Substitutions in a nanobody designed against a SAD domain-containing protein

The target was the threonyl/alanyl tRNA synthetase SAD domain-containing protein from Bacteria candidate phyla.

Target sequence: MPATDPRQHSAEHILTSVFGRLFNGKLLDTRFKGTKVRCDFSVQSGLPLEQIIAQAEAKANGIISQNLDVTFEQMTAAEAAAYCSLHRLPEGAQDVRLVRIGQDVITPCSGPHVGNTSEIGRLRIRTWNWAEPGLVRLTFVVE

Starting nanobody, numbered sequentially along the chain: DVQLVESGGGLVQPGGSLRLSCAASESIDDSYAMAWYRQGPGEQRELVAVISTHGELVYADSVKGRFTISRDNAKNMVYLLMSNLRPEDTAVYYCNRLAERPWGQGTQVTVSS

This is the structural model for those sequences.
Amino acid sequence: MPATDPRQHSAEHILTSVFGRLFNGKLLDTRFKGTKVRCDFSVQSGLPLEQIIAQAEAKANGIISQNLDVTFEQMTAAEAAAYCSLHRLPEGAQDVRLVRIGQDVITPCSGPHVGNTSEIGRLRIRTWNWAEPGLVRLTFVVE
Amino acid sequence: DVQLVESGGGLVQPGGSLRLSCAASESIDDSYAMAWYRQGPGEQRELVAVISTHGELVYADSVKGRFTISRDNAKNMVYLLMSNLRPEDTAVYYCNRLAERPWGQGTQVTVSS
Repeated sequence: MPATDPRQHSAEHILTSVFGRLFNGKLLDTRFKGTKVRCDFSVQSGLPLEQIIAQAEAKANGIISQNLDVTFEQMTAAEAAAYCSLHRLPEGAQDVRLVRIGQDVITPCSGPHVGNTSEIGRLRIRTWNWAEPGLVRLTFVVE
Repeated sequence: DVQLVESGGGLVQPGGSLRLSCAASESIDDSYAMAWYRQGPGEQRELVAVISTHGELVYADSVKGRFTISRDNAKNMVYLLMSNLRPEDTAVYYCNRLAERPWGQGTQVTVSS
């Protein structure tokens, strides 16, 4: 589905930040499927998968529950590089829009977002499996 | 249904370089994460390199710093540039969308002194 719910989109950025911080993970693929979002994350962890999922869900909901403002900032691509670990800008890009959720979740994105994390609801991871060693395929919803 | 055909394998000496190619039968764009896998003699298939839907590059520890994945959407190609090859890189190499099936025939890389 090309159209995405702003709640899903903002939740995905939070979950991606959580995987990065807890498991040195990266979001590799995302599919928006109506009420569900499928994500493929790389993961560097010796924990059982169930524990990885439990920790990610708890941390993401902890961030959501802080009722953080979601803000948008235009800046040059050079300025954006100081804030983001992801370098997916087209070559020659002059300006990017950054989405900032609180102090710690900062992502280049032109898509729709909520204004505050209180609008997201609860993030619930519904399914998970190792798609490959070190690659978690999960689905989540926002309630 | 995109068909993916691997090529560019061969026999190479340790320390050498080789570029593998993955030709798609129709347009592959940034909508899909693309991956290279390999399977060595008597070994299980392993994920070697990923280029994500957002251009992020991820590598297995065993090849980090030596292999580079890239794509050329205008040519419907995905590449794996392999440098400083070692005998343990000997394997059949496969290209696919990340974590999808079925697998193609692959291309054999043999690194031998």

All structures were modeled, and every effect on binding is a prediction rather than a measurement.

The first mutant combined G55N and L57P in CDR2 and outperformed the starting design in silico. Gly55 had made no stable target contact, and Leu57 had only grazed target Lys26. In the mutant, Asn55 brushed target His87 and Pro57 packed against it. Proline may have supplied a compact nonpolar surface while stiffening the backbone, but the effects of the two substitutions could not be separated. Both were kept, and this mutant became the template.

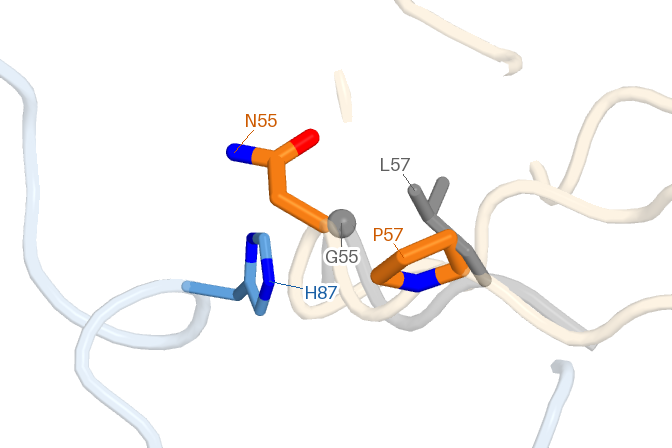
G55N and L57P are shown with target His87, with old side chains in gray, new ones in orange and target residues in blue. Only one of the repeated predictions is pictured each time, with dashes for its possible hydrogen bonds; the discussion ignores those that don't recur across predictions.

With S31D in CDR1, the mutant outperformed the template in silico, and the substitution was retained. Ser31 had formed a hydrogen bond to the backbone of target Met1 and a backbone hydrogen bond to target Arg31. Asp31 kept only the latter, so the contacts did not account for the gain. A negative charge near the positive arginine may have been favorable, although no salt bridge appeared in this model.

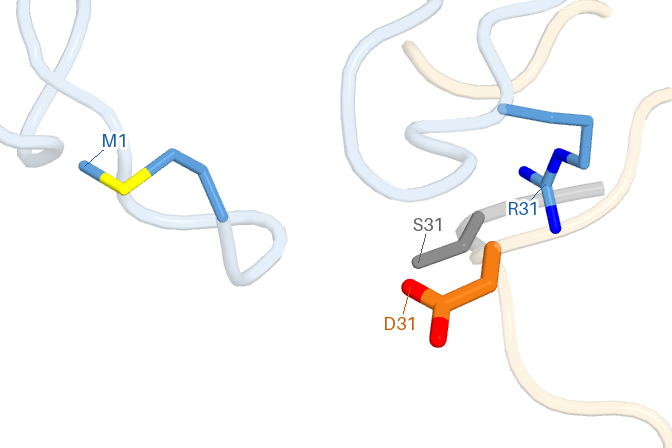
S31D is shown with target Met1 and Arg31.

Y32N performed about as well as the template in silico and was not adopted. The Tyr32 ring had rested against target Arg31, whereas the smaller Asn32 hydrogen-bonded to that residue. The polar contact apparently made up for the lost aromatic packing.

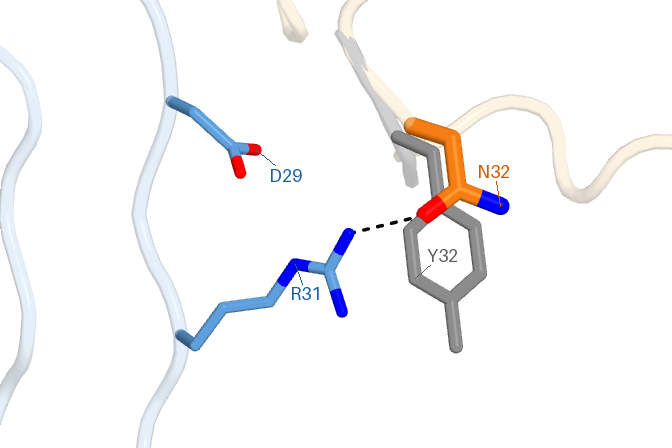
Y32N is shown with target Asp29 and Arg31.

A33Y underperformed the template in silico by a wide margin. Ala33, in CDR1, had packed against target Asp29 and formed a backbone hydrogen bond to it, but the tyrosine mutant could not be placed reliably on the target. With the binder backbone so close to this target strand, there was probably no room for an aromatic ring.

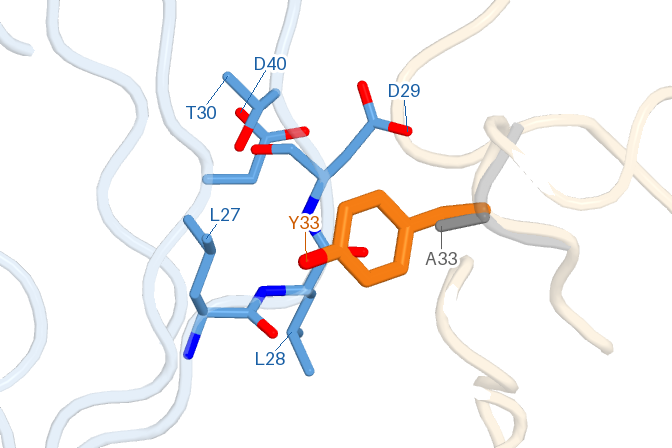
A33Y is overlaid on the template pose, with target Leu27, Leu28, Asp29, Thr30 and Asp40.

The CDR2 mutant S52P strongly underperformed the template in silico. Pro52 lay against target Leu28 as Ser52 had, but its neighbors lost their hold. Binder Thr53 gave up its main-chain hydrogen bond with target Leu28 and its packing against target Asp29, and binder His54 no longer packed against target Arg88. Proline restricts backbone angles and lacks an amide hydrogen, so it may have distorted the loop.

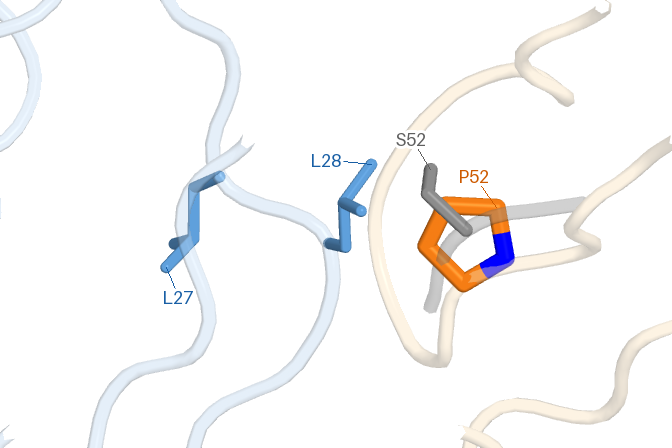
S52P is shown with target Leu27 and Leu28.

S52V, at the same position, also fell far short of the template in silico. Whereas Ser52 had sat against target Leu28, the valine mutant had no dependable modeled pose. A nonpolar side chain might seem a natural partner for leucine, but the added bulk, the loss of the hydroxyl or both appeared to outweigh any benefit.

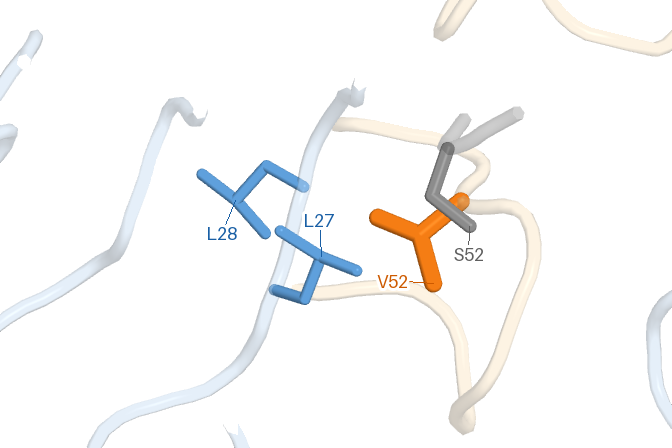
S52V is shown with target Leu27 and Leu28.

A33V markedly underperformed the template in silico. Val33 still packed against target Asp29, but the backbone hydrogen bond was lost and the nanobody shifted. Binder Tyr32 lost its packing with target Arg31, and binder Ser52 and Thr53 lost their contacts with target Leu28. Binder Glu56 and Val58 gained packing against target Arg88 and Lys26, respectively, while binder Lys64 came near the like charge of that lysine. Together with A33Y, this suggested that position 33 had little space beyond a methyl group.

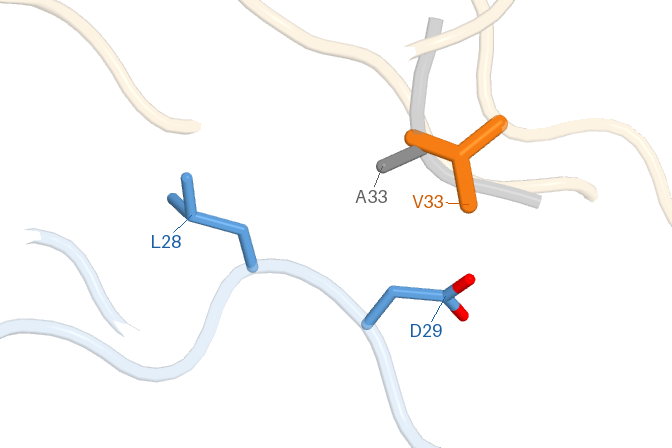
A33V is shown with target Leu28 and Asp29.

The S52T mutant outperformed the template in silico and replaced it. Thr52 preserved the packing against target Leu28, which gained a contact from binder Thr53 while losing those from Val50 and Val58. Hydrogen bonds also formed from binder His54 to target Arg88 and from binder Asp31 to the backbone of target Met1. Threonine resembles valine in shape but keeps the hydroxyl of serine, so that group probably mattered. It made no evident bond to the target and may instead have supported the loop conformation.

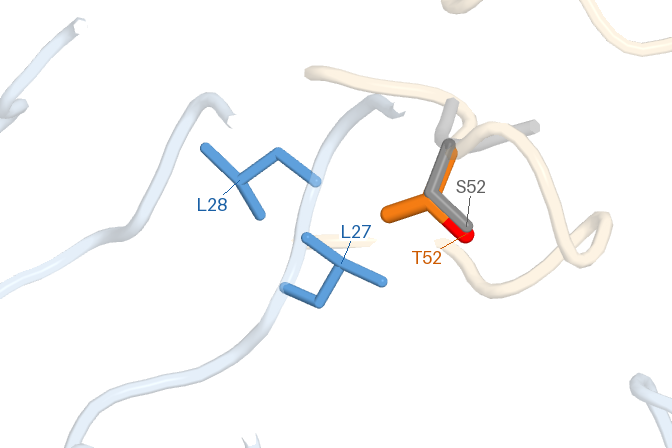
S52T is shown with target Leu27 and Leu28.

In CDR3, E100Y roughly matched the template in silico and was not carried forward. Glu100 had formed salt bridges with target Arg38 and Arg137, which Tyr100 only skimmed. Packing was also lost between binder Asp31 and target Met1 and between binder Thr53 and target Leu28. These losses did not explain the neutral outcome, although salt bridges can contribute little when water competes for the charges.

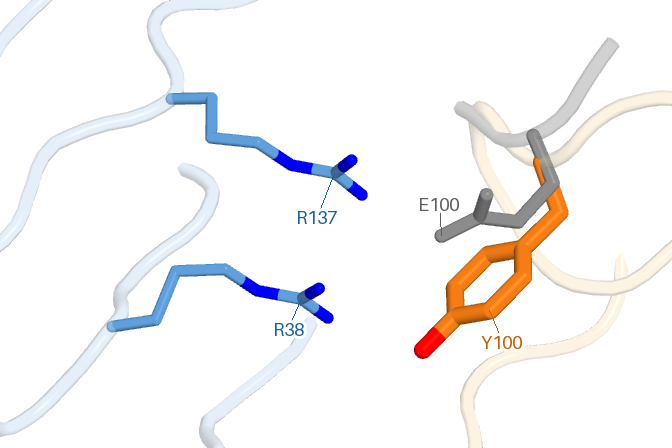
E100Y is shown with target Arg38 and Arg137.

D29S, in the binder's CDR1, underperformed the template in silico. Binder Asp29 had hydrogen-bonded to the backbone of target Met1, whereas Ser29 found no lasting partner. The salt bridge that binder Asp31 made with target Arg31 in the template also disappeared, as did the packing of binder Thr53 against target Leu28 and of binder Glu56 against target Ser85. The aspartate may have helped hold CDR1 in a position that the shorter, neutral serine could not maintain.

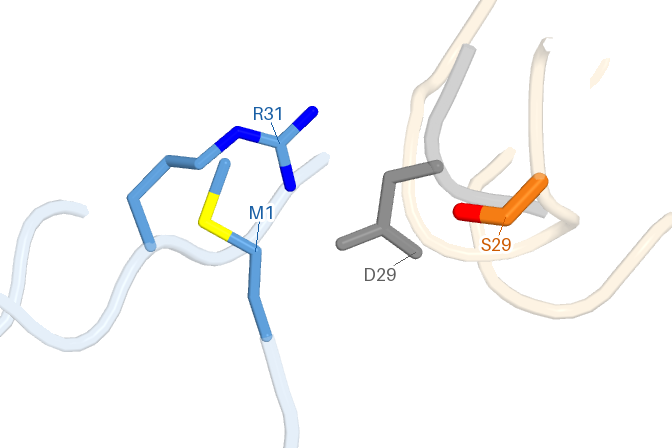
D29S is shown with target Met1 and Arg31.

V58I made no appreciable difference in silico, and the template stayed as it was. Val58 had made only glancing contact with target Lys26 and Leu28. The longer Ile58 packed against Lys26, but binder Glu56 lost its packing with target Ser85 and Arg88, which may have offset the new contact.

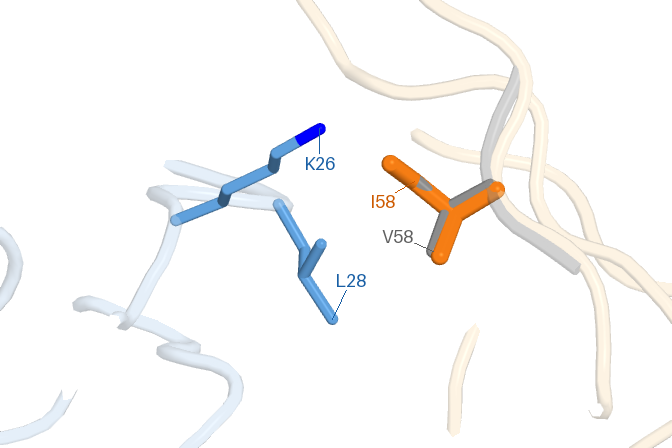
V58I is shown with target Lys26 and Leu28.

A mutant carrying both A33Q and H54Y greatly underperformed the template in silico. Ala33 had engaged target Asp29, and His54 target Arg88, each through packing and a hydrogen bond. No reliable complex was obtained for the mutant. Crowding by glutamine would fit the earlier results at position 33, but neither substitution was tested alone, so the larger ring at position 54 may also have contributed.

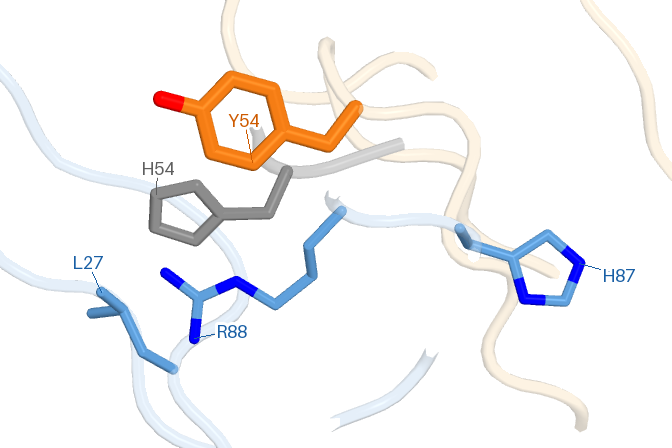
H54Y is overlaid on the template pose, with target Leu27, His87 and Arg88.

A99Y, in CDR3, left the nanobody far behind the template in silico. Ala99 had lightly touched target Ala131, Glu132 and Arg137, and with tyrosine there the placement of the nanobody became uncertain. The ring was probably too large for the space beside these strand residues.

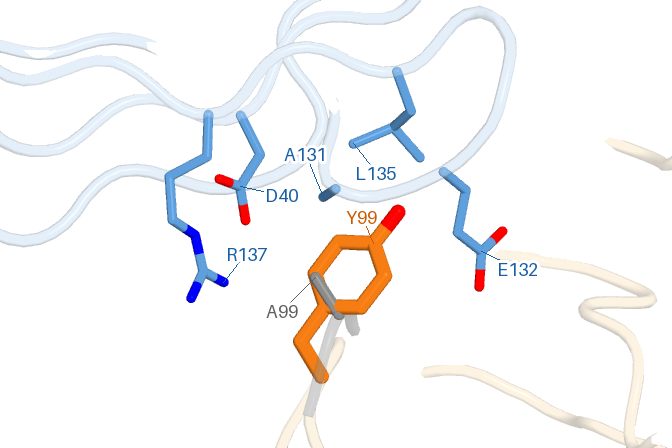
A99Y is shown with target Asp40, Ala131, Glu132, Leu135 and Arg137.

Made together, P57E and L98Y gave a mutant that severely underperformed the template in silico. Pro57 had packed against target His87, whereas Glu57 merely grazed target Lys26. Leu98 had nestled against target Leu28, Asp40 and Leu135, with a backbone hydrogen bond to target Arg137. Tyr98 instead contacted target Leu28, Asp29 and Asp40, hydrogen-bonding to the last. The pose shifted, bringing binder Val50 onto target Leu28, while binder Asp31 lost its polar contacts with target Met1 and Arg31. This mutant alone could not show which substitution was responsible.

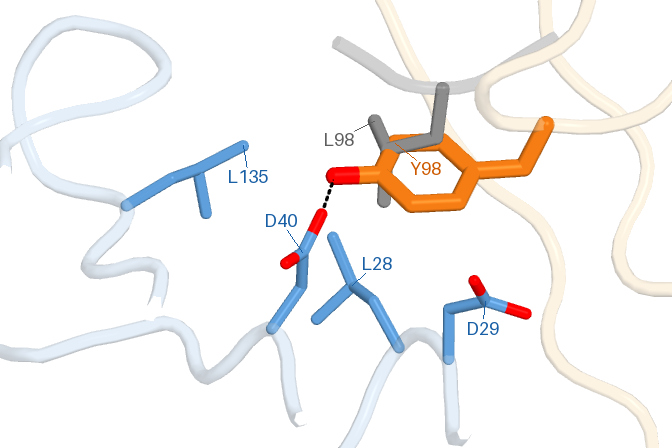
L98Y is shown with target Leu28, Asp29, Asp40 and Leu135.

The combination of D29A and T52I underperformed the template in silico by a large margin. Binder Asp29 had bonded to the backbone of target Met1, and Thr52 had rested against target Leu28, but the mutant yielded no trustworthy pose. Alanine removed the carboxylate, as D29S had, and isoleucine put nonpolar bulk in place of a hydroxyl, as S52V had. Either or both could have caused the decline.

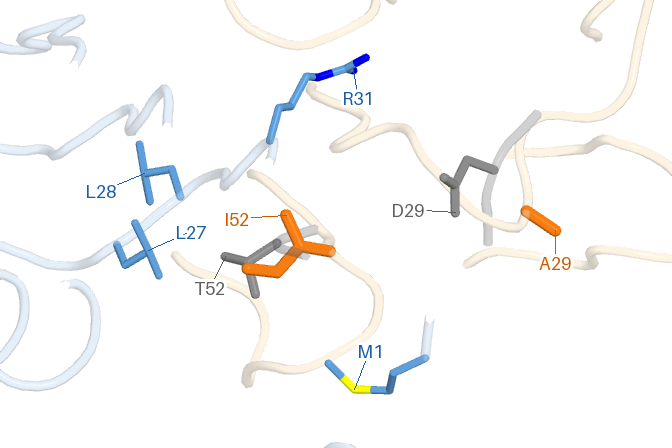
D29A and T52I are shown with target Met1, Leu27, Leu28 and Arg31.

On its own, L98Y heavily underperformed the template in silico. Tyr98 again gave up the leucine's contacts with target Leu135 and Arg137, gaining packing against target Asp29 and a hydrogen bond to target Asp40. In the shifted pose, binder Leu47 and Val50 met target Glu132 and Leu28, respectively, and binder Glu56 formed a salt bridge with target Arg88. However, binder Asp31 lost both bonds to target Arg31, and binder Ala33 lost its backbone bond to target Asp29. L98Y was thus sufficient for a large decline, probably because the bigger side chain displaced CDR1 from the target strand.

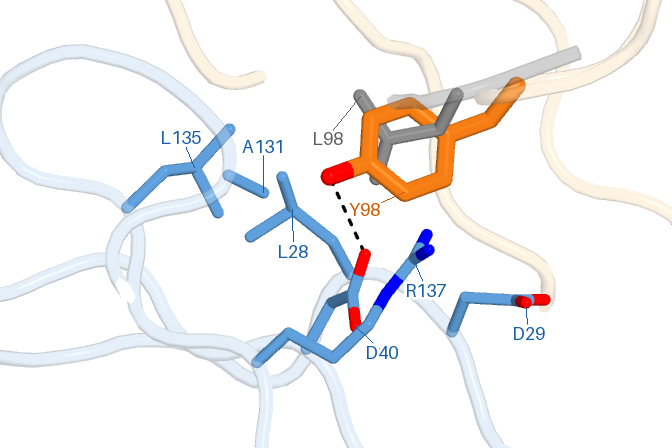
L98Y is shown with target Leu28, Asp29, Asp40, Ala131, Leu135 and Arg137.

The P57D mutant underperformed the template in silico. Asp57 exchanged the proline's packing against target His87 for a salt bridge with target Arg88. Nearby, binder Thr53 bonded to the backbone of target Thr30, binder His54 packed against target Leu27, and binder Asn55 made a main-chain hydrogen bond with Arg88. In return, His54 lost its hydrogen bond to Arg88, Thr53 its packing against target Leu28, and binder Asp31 its salt bridge with target Arg31. The new contacts apparently did not compensate for these losses and for the rigidity of proline.

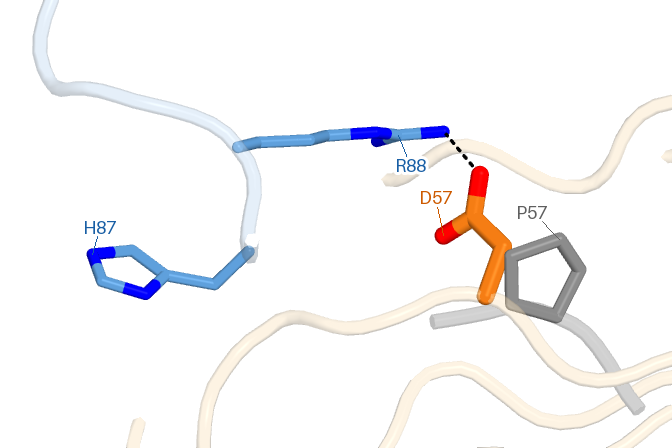
P57D is shown with target His87 and Arg88.

A99V was on a par with the template in silico and was not retained. Where Ala99 had made only light contact, Val99 packed against target Ala131, Leu135 and Arg137. Binder Leu98, however, lost its backbone hydrogen bond to Arg137, and binder Asp31 its packing against target Met1. Position 99 seemed to accommodate modest extra bulk, though without net benefit.

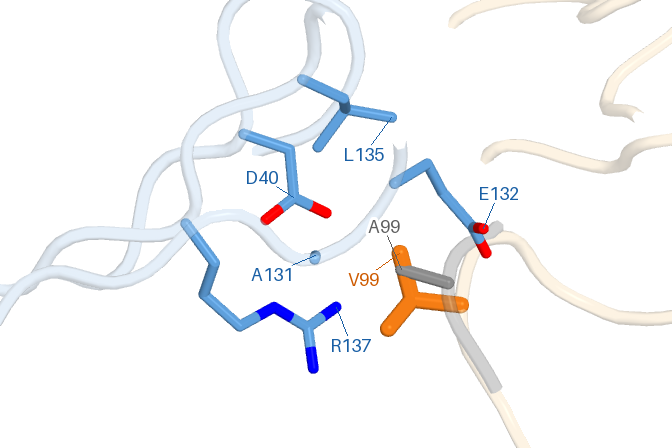
A99V is shown with target Asp40, Ala131, Glu132, Leu135 and Arg137.

The best design overall carried S31D, S52T, G55N and L57P. It far outperformed the starting nanobody in silico, and its interface was predicted with confidence.

Final sequence: DVQLVESGGGLVQPGGSLRLSCAASESIDDDYAMAWYRQGPGEQRELVAVITTHNEPVYADSVKGRFTISRDNAKNMVYLLMSNLRPEDTAVYYCNRLAERPWGQGTQVTVSS

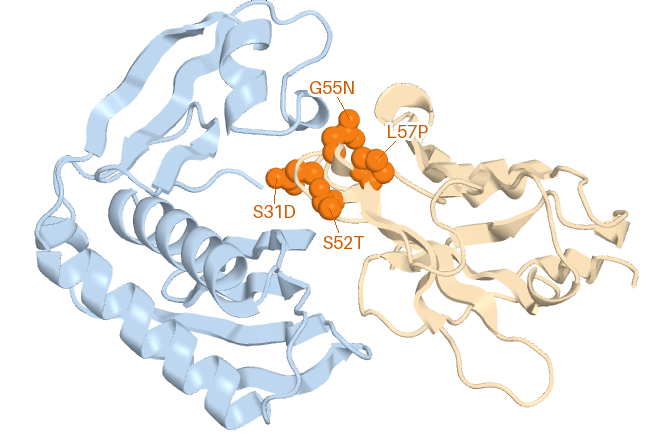
The whole final complex is shown with the target in pale blue, the binder in pale orange and the side chains that differ from the start as orange spheres.

Overall, the predictions favored a binder that fitted closely along the target strand from Leu28 to Arg31, with backbone hydrogen bonds from binder positions 31, 33 and 53. In CDR1, they favored aspartates at 29 and 31, near target Met1 and Arg31, and a small alanine at 33. In CDR2, they favored a small hydroxyl-bearing residue at 52, preferably threonine, and the Asn55 and Pro57 pair, with binder His54, Glu56 and Pro57 covering the patch around target His87 and Arg88. At 98, leucine suited target Leu28 and Leu135, while framework Tyr37, which was never varied, contacted target Glu132. Binder positions 32, 58, 99 and 100 accepted asparagine, isoleucine, valine and tyrosine, respectively, without gain. The predictions disfavored larger residues at 33, proline or purely aliphatic branching at 52, tyrosine at 98 or 99, aspartate at 57 and loss of the carboxylate at 29.